Biochemist: Our target is a B-like cyclin from Quercus, the oaks, possibly just one domain of it. Cyclins are best known for switching on cyclin-dependent kinases.
Target sequence: MIYTAIDNFYLTDEHLKNSSSRKDSIDEDTETTLRIYGCDLIQESGILLKLPEAVATGQVLFHRFYCKKSFDRFNVKKFAASCLWLASKLEKSPRKARQVLIVFHRIECRMENLPIEHLEIGSQKYHDLKTDLNRTERHILKEMGFKYHNLKTDIY
Starting binder: DLFEYNQGIKKRLPGMSDAEKSRTFDINMAMAKSLLAELRALQATGDDSEESKAEIEELEDEIIMLIQMNGKLAVGDQAQELEDFVIEVNN
How does that 91-residue binder sit on the cyclin?

Structural biologist: It is a small helical protein, and the model can't settle on where it docks, so we begin without contacts to trust. Every structure and outcome we discuss is computed, not measured at the bench.

Biochemist: Take the first mutant, with three substitutions on helix 3: glutamate 60 to arginine, isoleucine 64 to threonine and lysine 72 to leucine. Would that be a step backward for this binder?

Structural biologist: Yes, predicted binding worsens, so the start stays the best design so far. Neither version docks reliably, so no contact explains the drop, and the three changes can't be separated.

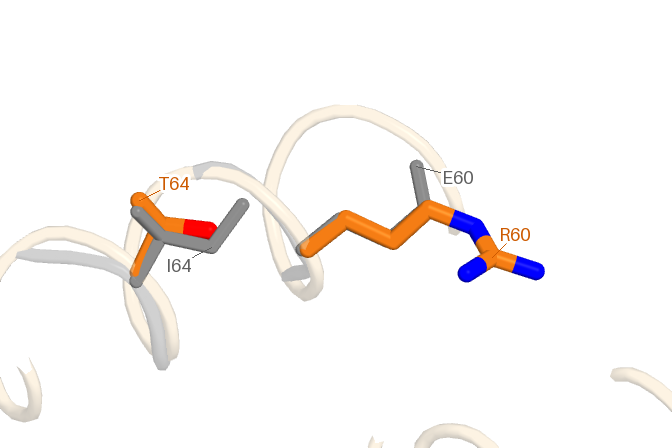
Old side chains are gray, new ones orange and the target blue: isoleucine 64 to threonine and glutamate 60 to arginine, with the old binder laid onto the new pose and no target residue close enough to be drawn. Each close-up shows one of several predicted models, with close polar atoms joined by dashes; the description keeps to bonds found in a majority of the models.

Biochemist: Next, glutamine 68 to glutamate, alone, also on helix 3. Does predicted binding get worse or better?

Structural biologist: Better, most likely, and the substitution is carried forward. The model now has a pose it trusts. In it, the binder's Glu68 lies against the target's Glu120 and Ile121, and its side chain hydrogen-bonds to the backbone of Ile121 and Gly122. Those bonds probably outweigh having a like charge, Glu120, nearby. With no reliable pose before, we can't say what Gln68 was doing.

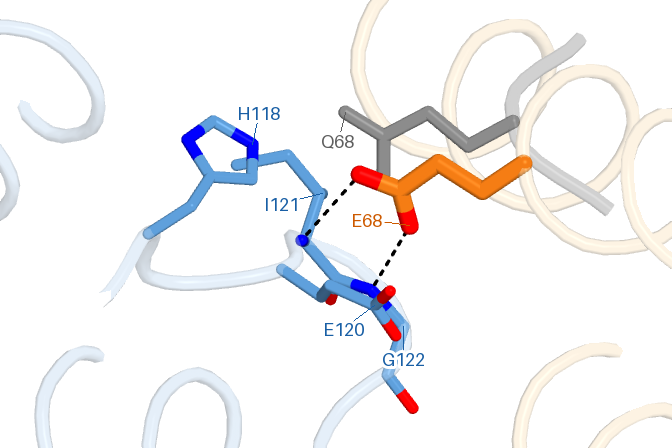
Glutamine 68 to glutamate, with the target's His118, Glu120, Ile121 and Gly122.

Biochemist: Now glutamate 60 to isoleucine, aspartate 61 to serine and glutamate 68 to arginine, all together. Could you advise me whether they weaken or strengthen the predicted grip?

Structural biologist: They weaken it, by a large margin, and the model loses its reliable pose. In the best design so far, Glu60 forms salt bridges with the target's Lys96 and Arg98. Asp61 does so with Arg98 and Lys130, and also touches Ile121 and hydrogen-bonds to Tyr126. The mutant removes three acidic side chains at once, two of them facing basic residues. That probably hurts, though we can't tell which loss matters most.

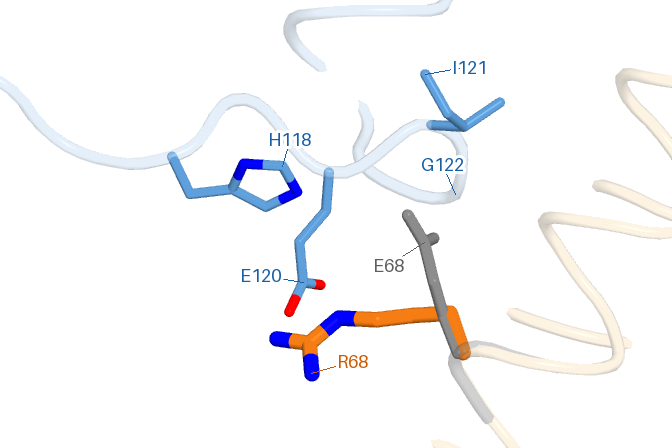
Glutamate 68 to arginine, laid onto the earlier design's pose, with the target's His118, Glu120, Ile121 and Gly122.

Biochemist: Suppose the best design so far acquires gentler-looking changes: glutamate 50 to aspartate, aspartate 61 to histidine and glutamate 68 to aspartate. Which direction would predicted binding move?

Structural biologist: Downward, most likely, and far. Again there is no dependable pose. Glu50 has no steady contact at this stage, whereas Asp61 and Glu68 both work at the interface. Histidine can't be relied on for the negative charge that Arg98 and Lys130 meet at position 61, which may be part of the problem. Aspartate 68 keeps its charge but is shorter; its share of the damage is unknown.

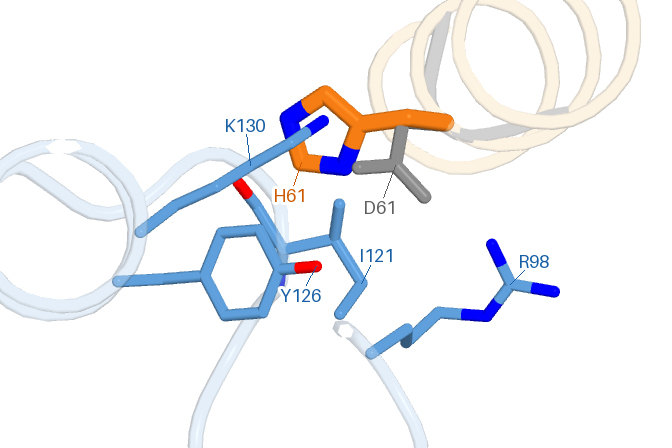
Aspartate 61 to histidine, laid onto the earlier design's pose, with the target's Arg98, Ile121, Tyr126 and Lys130.

Biochemist: Then a claim about position 61 alone: the aspartate 61 to tyrosine mutant and the best design so far are predicted to bind about equally. True or false?

Structural biologist: False; the mutant is predicted to bind far worse, and the pose is lost. This one isolates the position. Tyrosine is bulkier and normally uncharged, so it can't replace the salt bridges to Arg98 and Lys130. That is the likeliest reason.

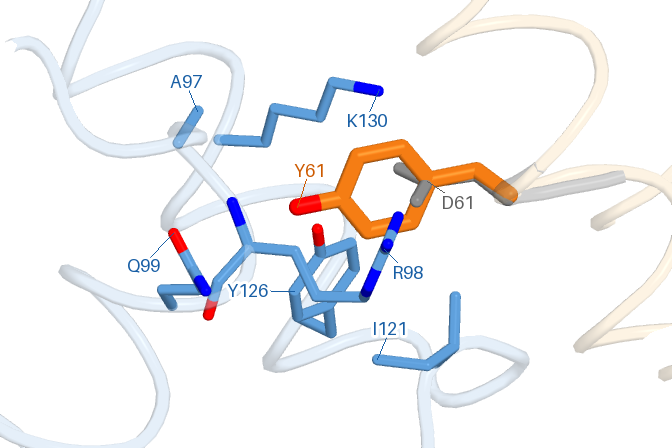
Aspartate 61 to tyrosine, laid onto the earlier design's pose, with the target's Ala97, Arg98, Gln99, Ile121, Tyr126 and Lys130.

Biochemist: Farther along helix 3, would lysine 72 to asparagine be a step backward?

Structural biologist: Yes, predicted binding worsens, though less drastically. Lys72 forms a salt bridge with the target's Glu120; asparagine has no charge to offer and makes no steady contact. The binder's Lys10 gains a hydrogen bond to the backbone of Gly122, but that evidently doesn't make up for the change.

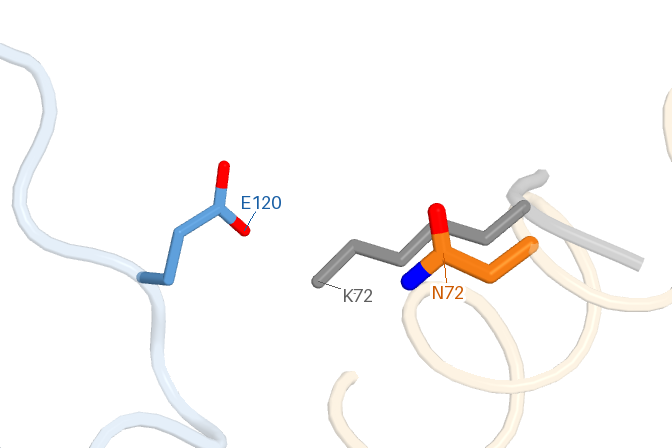
Lysine 72 to asparagine, with the target's Glu120.

Biochemist: Now a greasier mutant: glutamate 50 to leucine, glutamate 60 to valine and isoleucine 64 to phenylalanine. Is it predicted to bind better or worse?

Structural biologist: Worse, most likely, by a wide margin, with no trustworthy pose. Valine can't form Glu60's salt bridges with Lys96 and Arg98, a plausible contributor. Ile64 already sits against Arg98 and Ile121, and phenylalanine is larger, but this mutant can't show whether that matters. Glu50 still had no steady contact to lose.

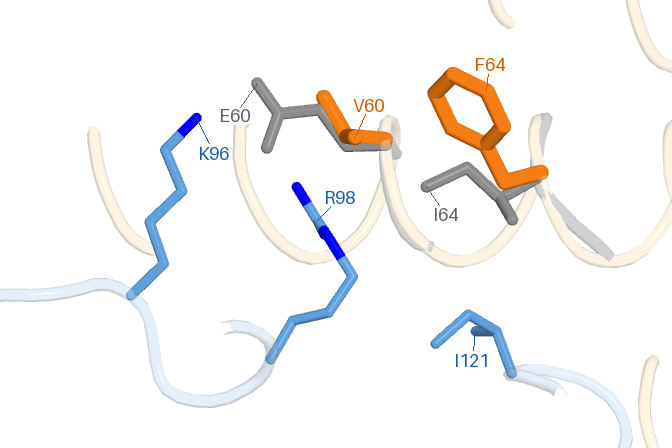
Isoleucine 64 to phenylalanine and glutamate 60 to valine, laid onto the earlier design's pose, with the target's Lys96, Arg98 and Ile121.

Biochemist: And glutamate 51 to aspartate: does it weaken or strengthen the predicted grip?

Structural biologist: Neither; the grip is essentially unchanged, and the best design so far keeps its glutamate. Glu51 rests against the target's Leu151, while the shorter aspartate only grazes Lys152. The charge is the same, and this contact seems to carry little weight.

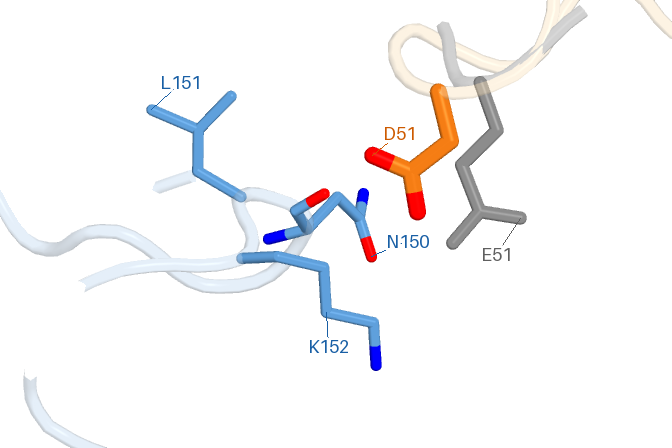
Glutamate 51 to aspartate, with the target's Asn150, Leu151 and Lys152.

Biochemist: Let's move to helix 1. If the best design so far acquires glutamine 7 to valine, which way does predicted binding go?

Structural biologist: Downward, most likely. Gln7 makes only light contact with the target's Gly122 and Gln124, and valine makes none that lasts. Losing a polar side chain beside polar Gln124 may matter a little. Lys10 again picks up a hydrogen bond to the backbone of Gly122, and again the mutant still ranks lower.

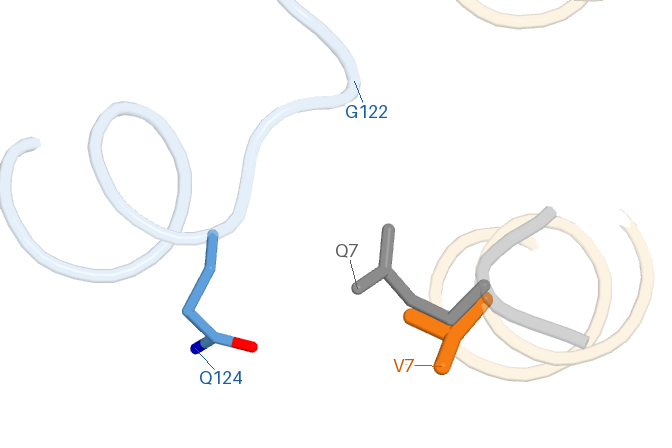
Glutamine 7 to valine, with the target's Gly122 and Gln124.

Biochemist: Here is another claim. With phenylalanine 3 to leucine, lysine 10 to histidine and lysine 72 to arginine together, predicted binding stays about equal. True or false?

Structural biologist: False; the mutant is predicted to bind far worse, and its pose is unreliable. Phe3 lies against the target's Gln124 and His127, and leucine lacks its aromatic ring, which may cost something. Lys10 has only a light touch on Gly122 and Ser123. Arginine 72 keeps the positive charge opposite Glu120, so the charge alone doesn't explain the fall. The blame can't be divided.

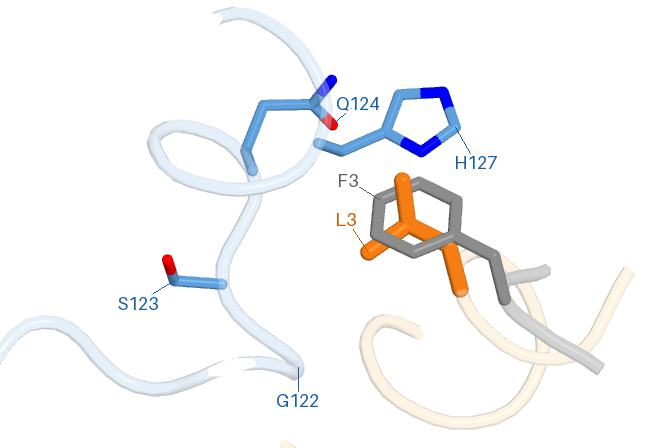
Phenylalanine 3 to leucine, laid onto the earlier design's pose, with the target's Gly122, Ser123, Gln124 and His127.

Biochemist: Glutamate 60 to arginine appeared in the first mutant. Made alone in the best design so far, would it be a step backward?

Structural biologist: Yes, predicted binding worsens greatly, and the pose goes with it. Now the position is isolated. Glu60 pairs with Lys96 and Arg98; arginine would bring a positive charge towards two others, and repulsion is the likely reason.

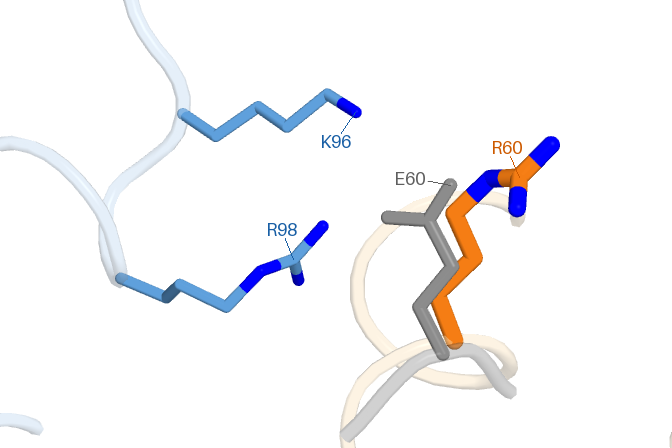
Glutamate 60 to arginine, with the target's Lys96 and Arg98.

Biochemist: Nearer the start of helix 3, lysine 53 to phenylalanine. Better or worse predicted binding?

Structural biologist: Better, most likely, and by a large margin, so phenylalanine 53 is carried forward. Lys53 had no steady contact. Phe53 lies against the target's Pro94, Arg95 and Lys96, a loop where an aromatic ring probably finds more to rest on than a lysine, whose charge matches two of those residues. Nearby, Glu57 now touches Ala97 and hydrogen-bonds to the backbone of Arg98. Asp61 loses its hydrogen bond to Tyr126, a cost the gains appear to cover.

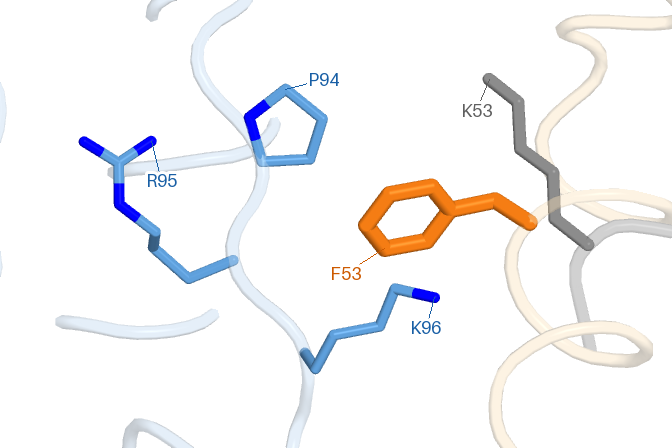
Lysine 53 to phenylalanine, with the target's Pro94, Arg95 and Lys96.

Biochemist: Glu57 itself, then. Does glutamate 57 to methionine weaken or strengthen the predicted grip?

Structural biologist: It weakens it severely, and no dependable pose remains. Glu57 rests on Lys96 and Ala97, and its side chain hydrogen-bonds to the backbone of Ala97 and Arg98. Methionine is similar in length but nonpolar, so it probably can't replace those bonds.

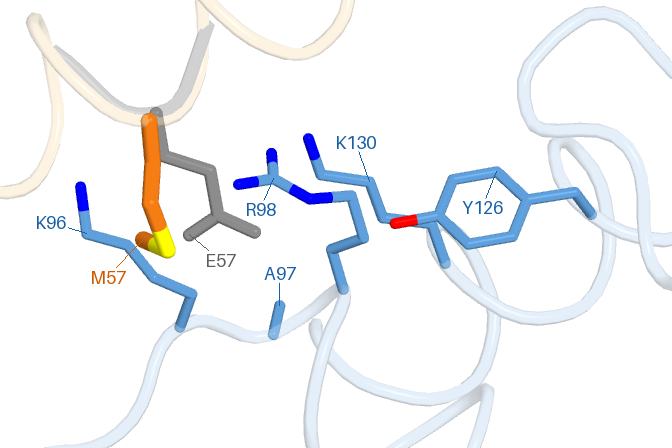
Glutamate 57 to methionine, laid onto the earlier design's pose, with the target's Lys96, Ala97, Arg98, Tyr126 and Lys130.

Biochemist: Next, alanine 30 to glutamate on helix 2, with serine 52 to threonine and alanine 54 to tyrosine on helix 3. If the best design so far acquires all three, which direction does predicted binding move?

Structural biologist: Upward, most likely, and all three are carried forward. None of the original residues had a steady contact, and Glu30 and Thr52 still have none. Tyr54 reaches the target's Trp85 and Lys89, hydrogen-bonding to Trp85 and to the backbone of Arg95. A ring with a hydroxyl plausibly suits that mixed patch. The new contacts are Tyr54's, but no mutant tests it alone, so the credit stays shared.

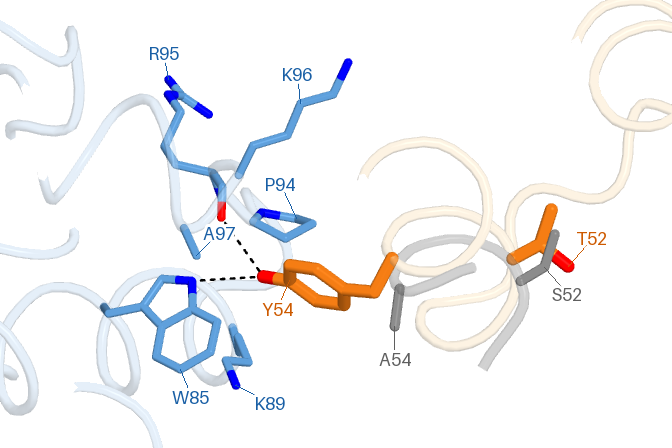
Alanine 54 to tyrosine and serine 52 to threonine, with the target's Trp85, Lys89, Pro94, Arg95, Lys96 and Ala97.

Biochemist: A claim again: phenylalanine 3 to methionine, glutamate 50 to asparagine and glutamate 60 to valine together leave predicted binding about equal. True or false?

Structural biologist: False; the mutant is predicted to bind far worse, without a reliable pose. Glu50 now lies against the target's Lys89, Phe3 still meets Gln124 and His127, and Glu60 keeps its salt bridges. Both glutamates lose their charge beside basic residues, a likely part of the damage, but the three effects can't be separated.

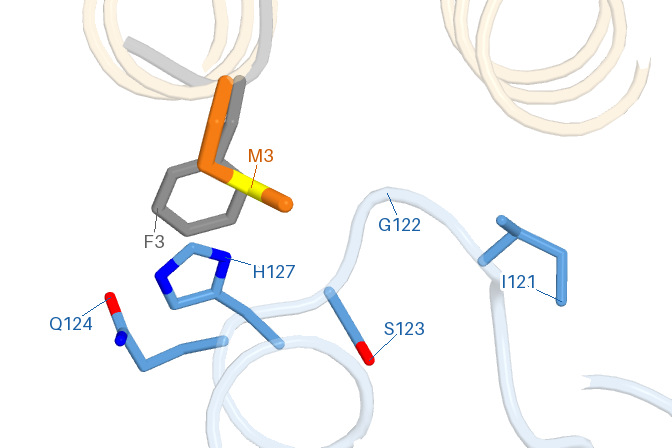
Phenylalanine 3 to methionine, laid onto the earlier design's pose, with the target's Ile121, Gly122, Ser123, Gln124 and His127.

Biochemist: Back to position 7: would glutamine 7 to tryptophan be a step backward?

Structural biologist: Yes, predicted binding worsens greatly. Tryptophan still brushes Gln124 but loses the light touch on Gly122. Such a small change in contacts doesn't explain so large a drop.

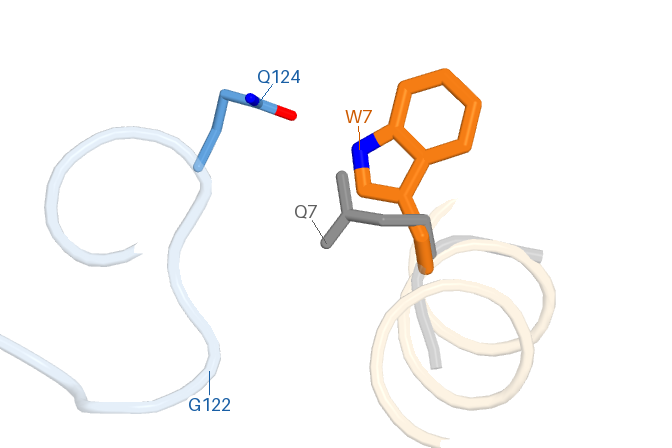
Glutamine 7 to tryptophan, with the target's Gly122 and Gln124.

Biochemist: So which design finishes on top?

Structural biologist: The one with glutamate 68, phenylalanine 53, glutamate 30, threonine 52 and tyrosine 54. It is predicted to bind far better than the start, with a confident interface.
Final binder: DLFEYNQGIKKRLPGMSDAEKSRTFDINMEMAKSLLAELRALQATGDDSEETFYEIEELEDEIIMLIEMNGKLAVGDQAQELEDFVIEVNN

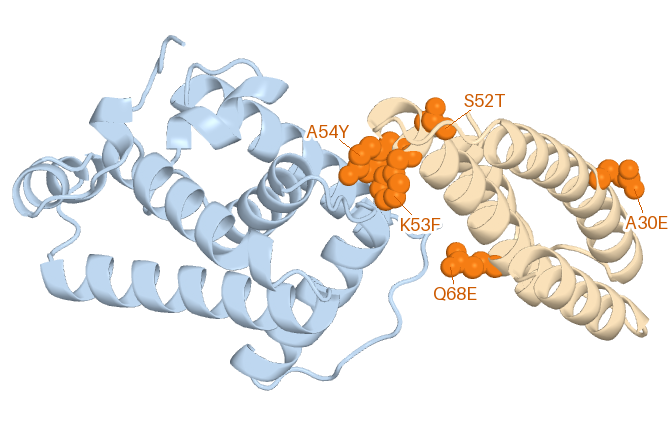
The whole final complex, with the target pale blue, the binder pale orange and the side chains that differ from the start as orange spheres.

Biochemist: What does this cyclin want from a binder?

Structural biologist: The predictions favor a helix 3 that is acidic through its middle. Keep glutamate 60 and aspartate 61 facing Lys96, Arg98 and Lys130; the single substitutions to arginine at 60 and tyrosine at 61 both fare far worse. Keep glutamate 57 for the backbone of Ala97 and Arg98. Glutamate 68 suits the backbone of Ile121 and Gly122, while its replacements were tried only in groups.

Near the start of that helix, favor an aromatic at 53 against Pro94, Arg95 and Lys96. Tyrosine 54 looks promising beside Trp85 and Lys89, though its benefit isn't isolated. At the far end, lysine 72 suits Glu120, and an uncharged asparagine does worse.

On helix 1, keep glutamine 7, even though its contacts don't fully show why. Phenylalanine 3 is worth keeping against Gln124 and His127, more tentatively, since it changed only alongside others. Position 51 tolerates aspartate. Above all, avoid putting positive or greasy side chains where the acidic ones meet the target's basic residues.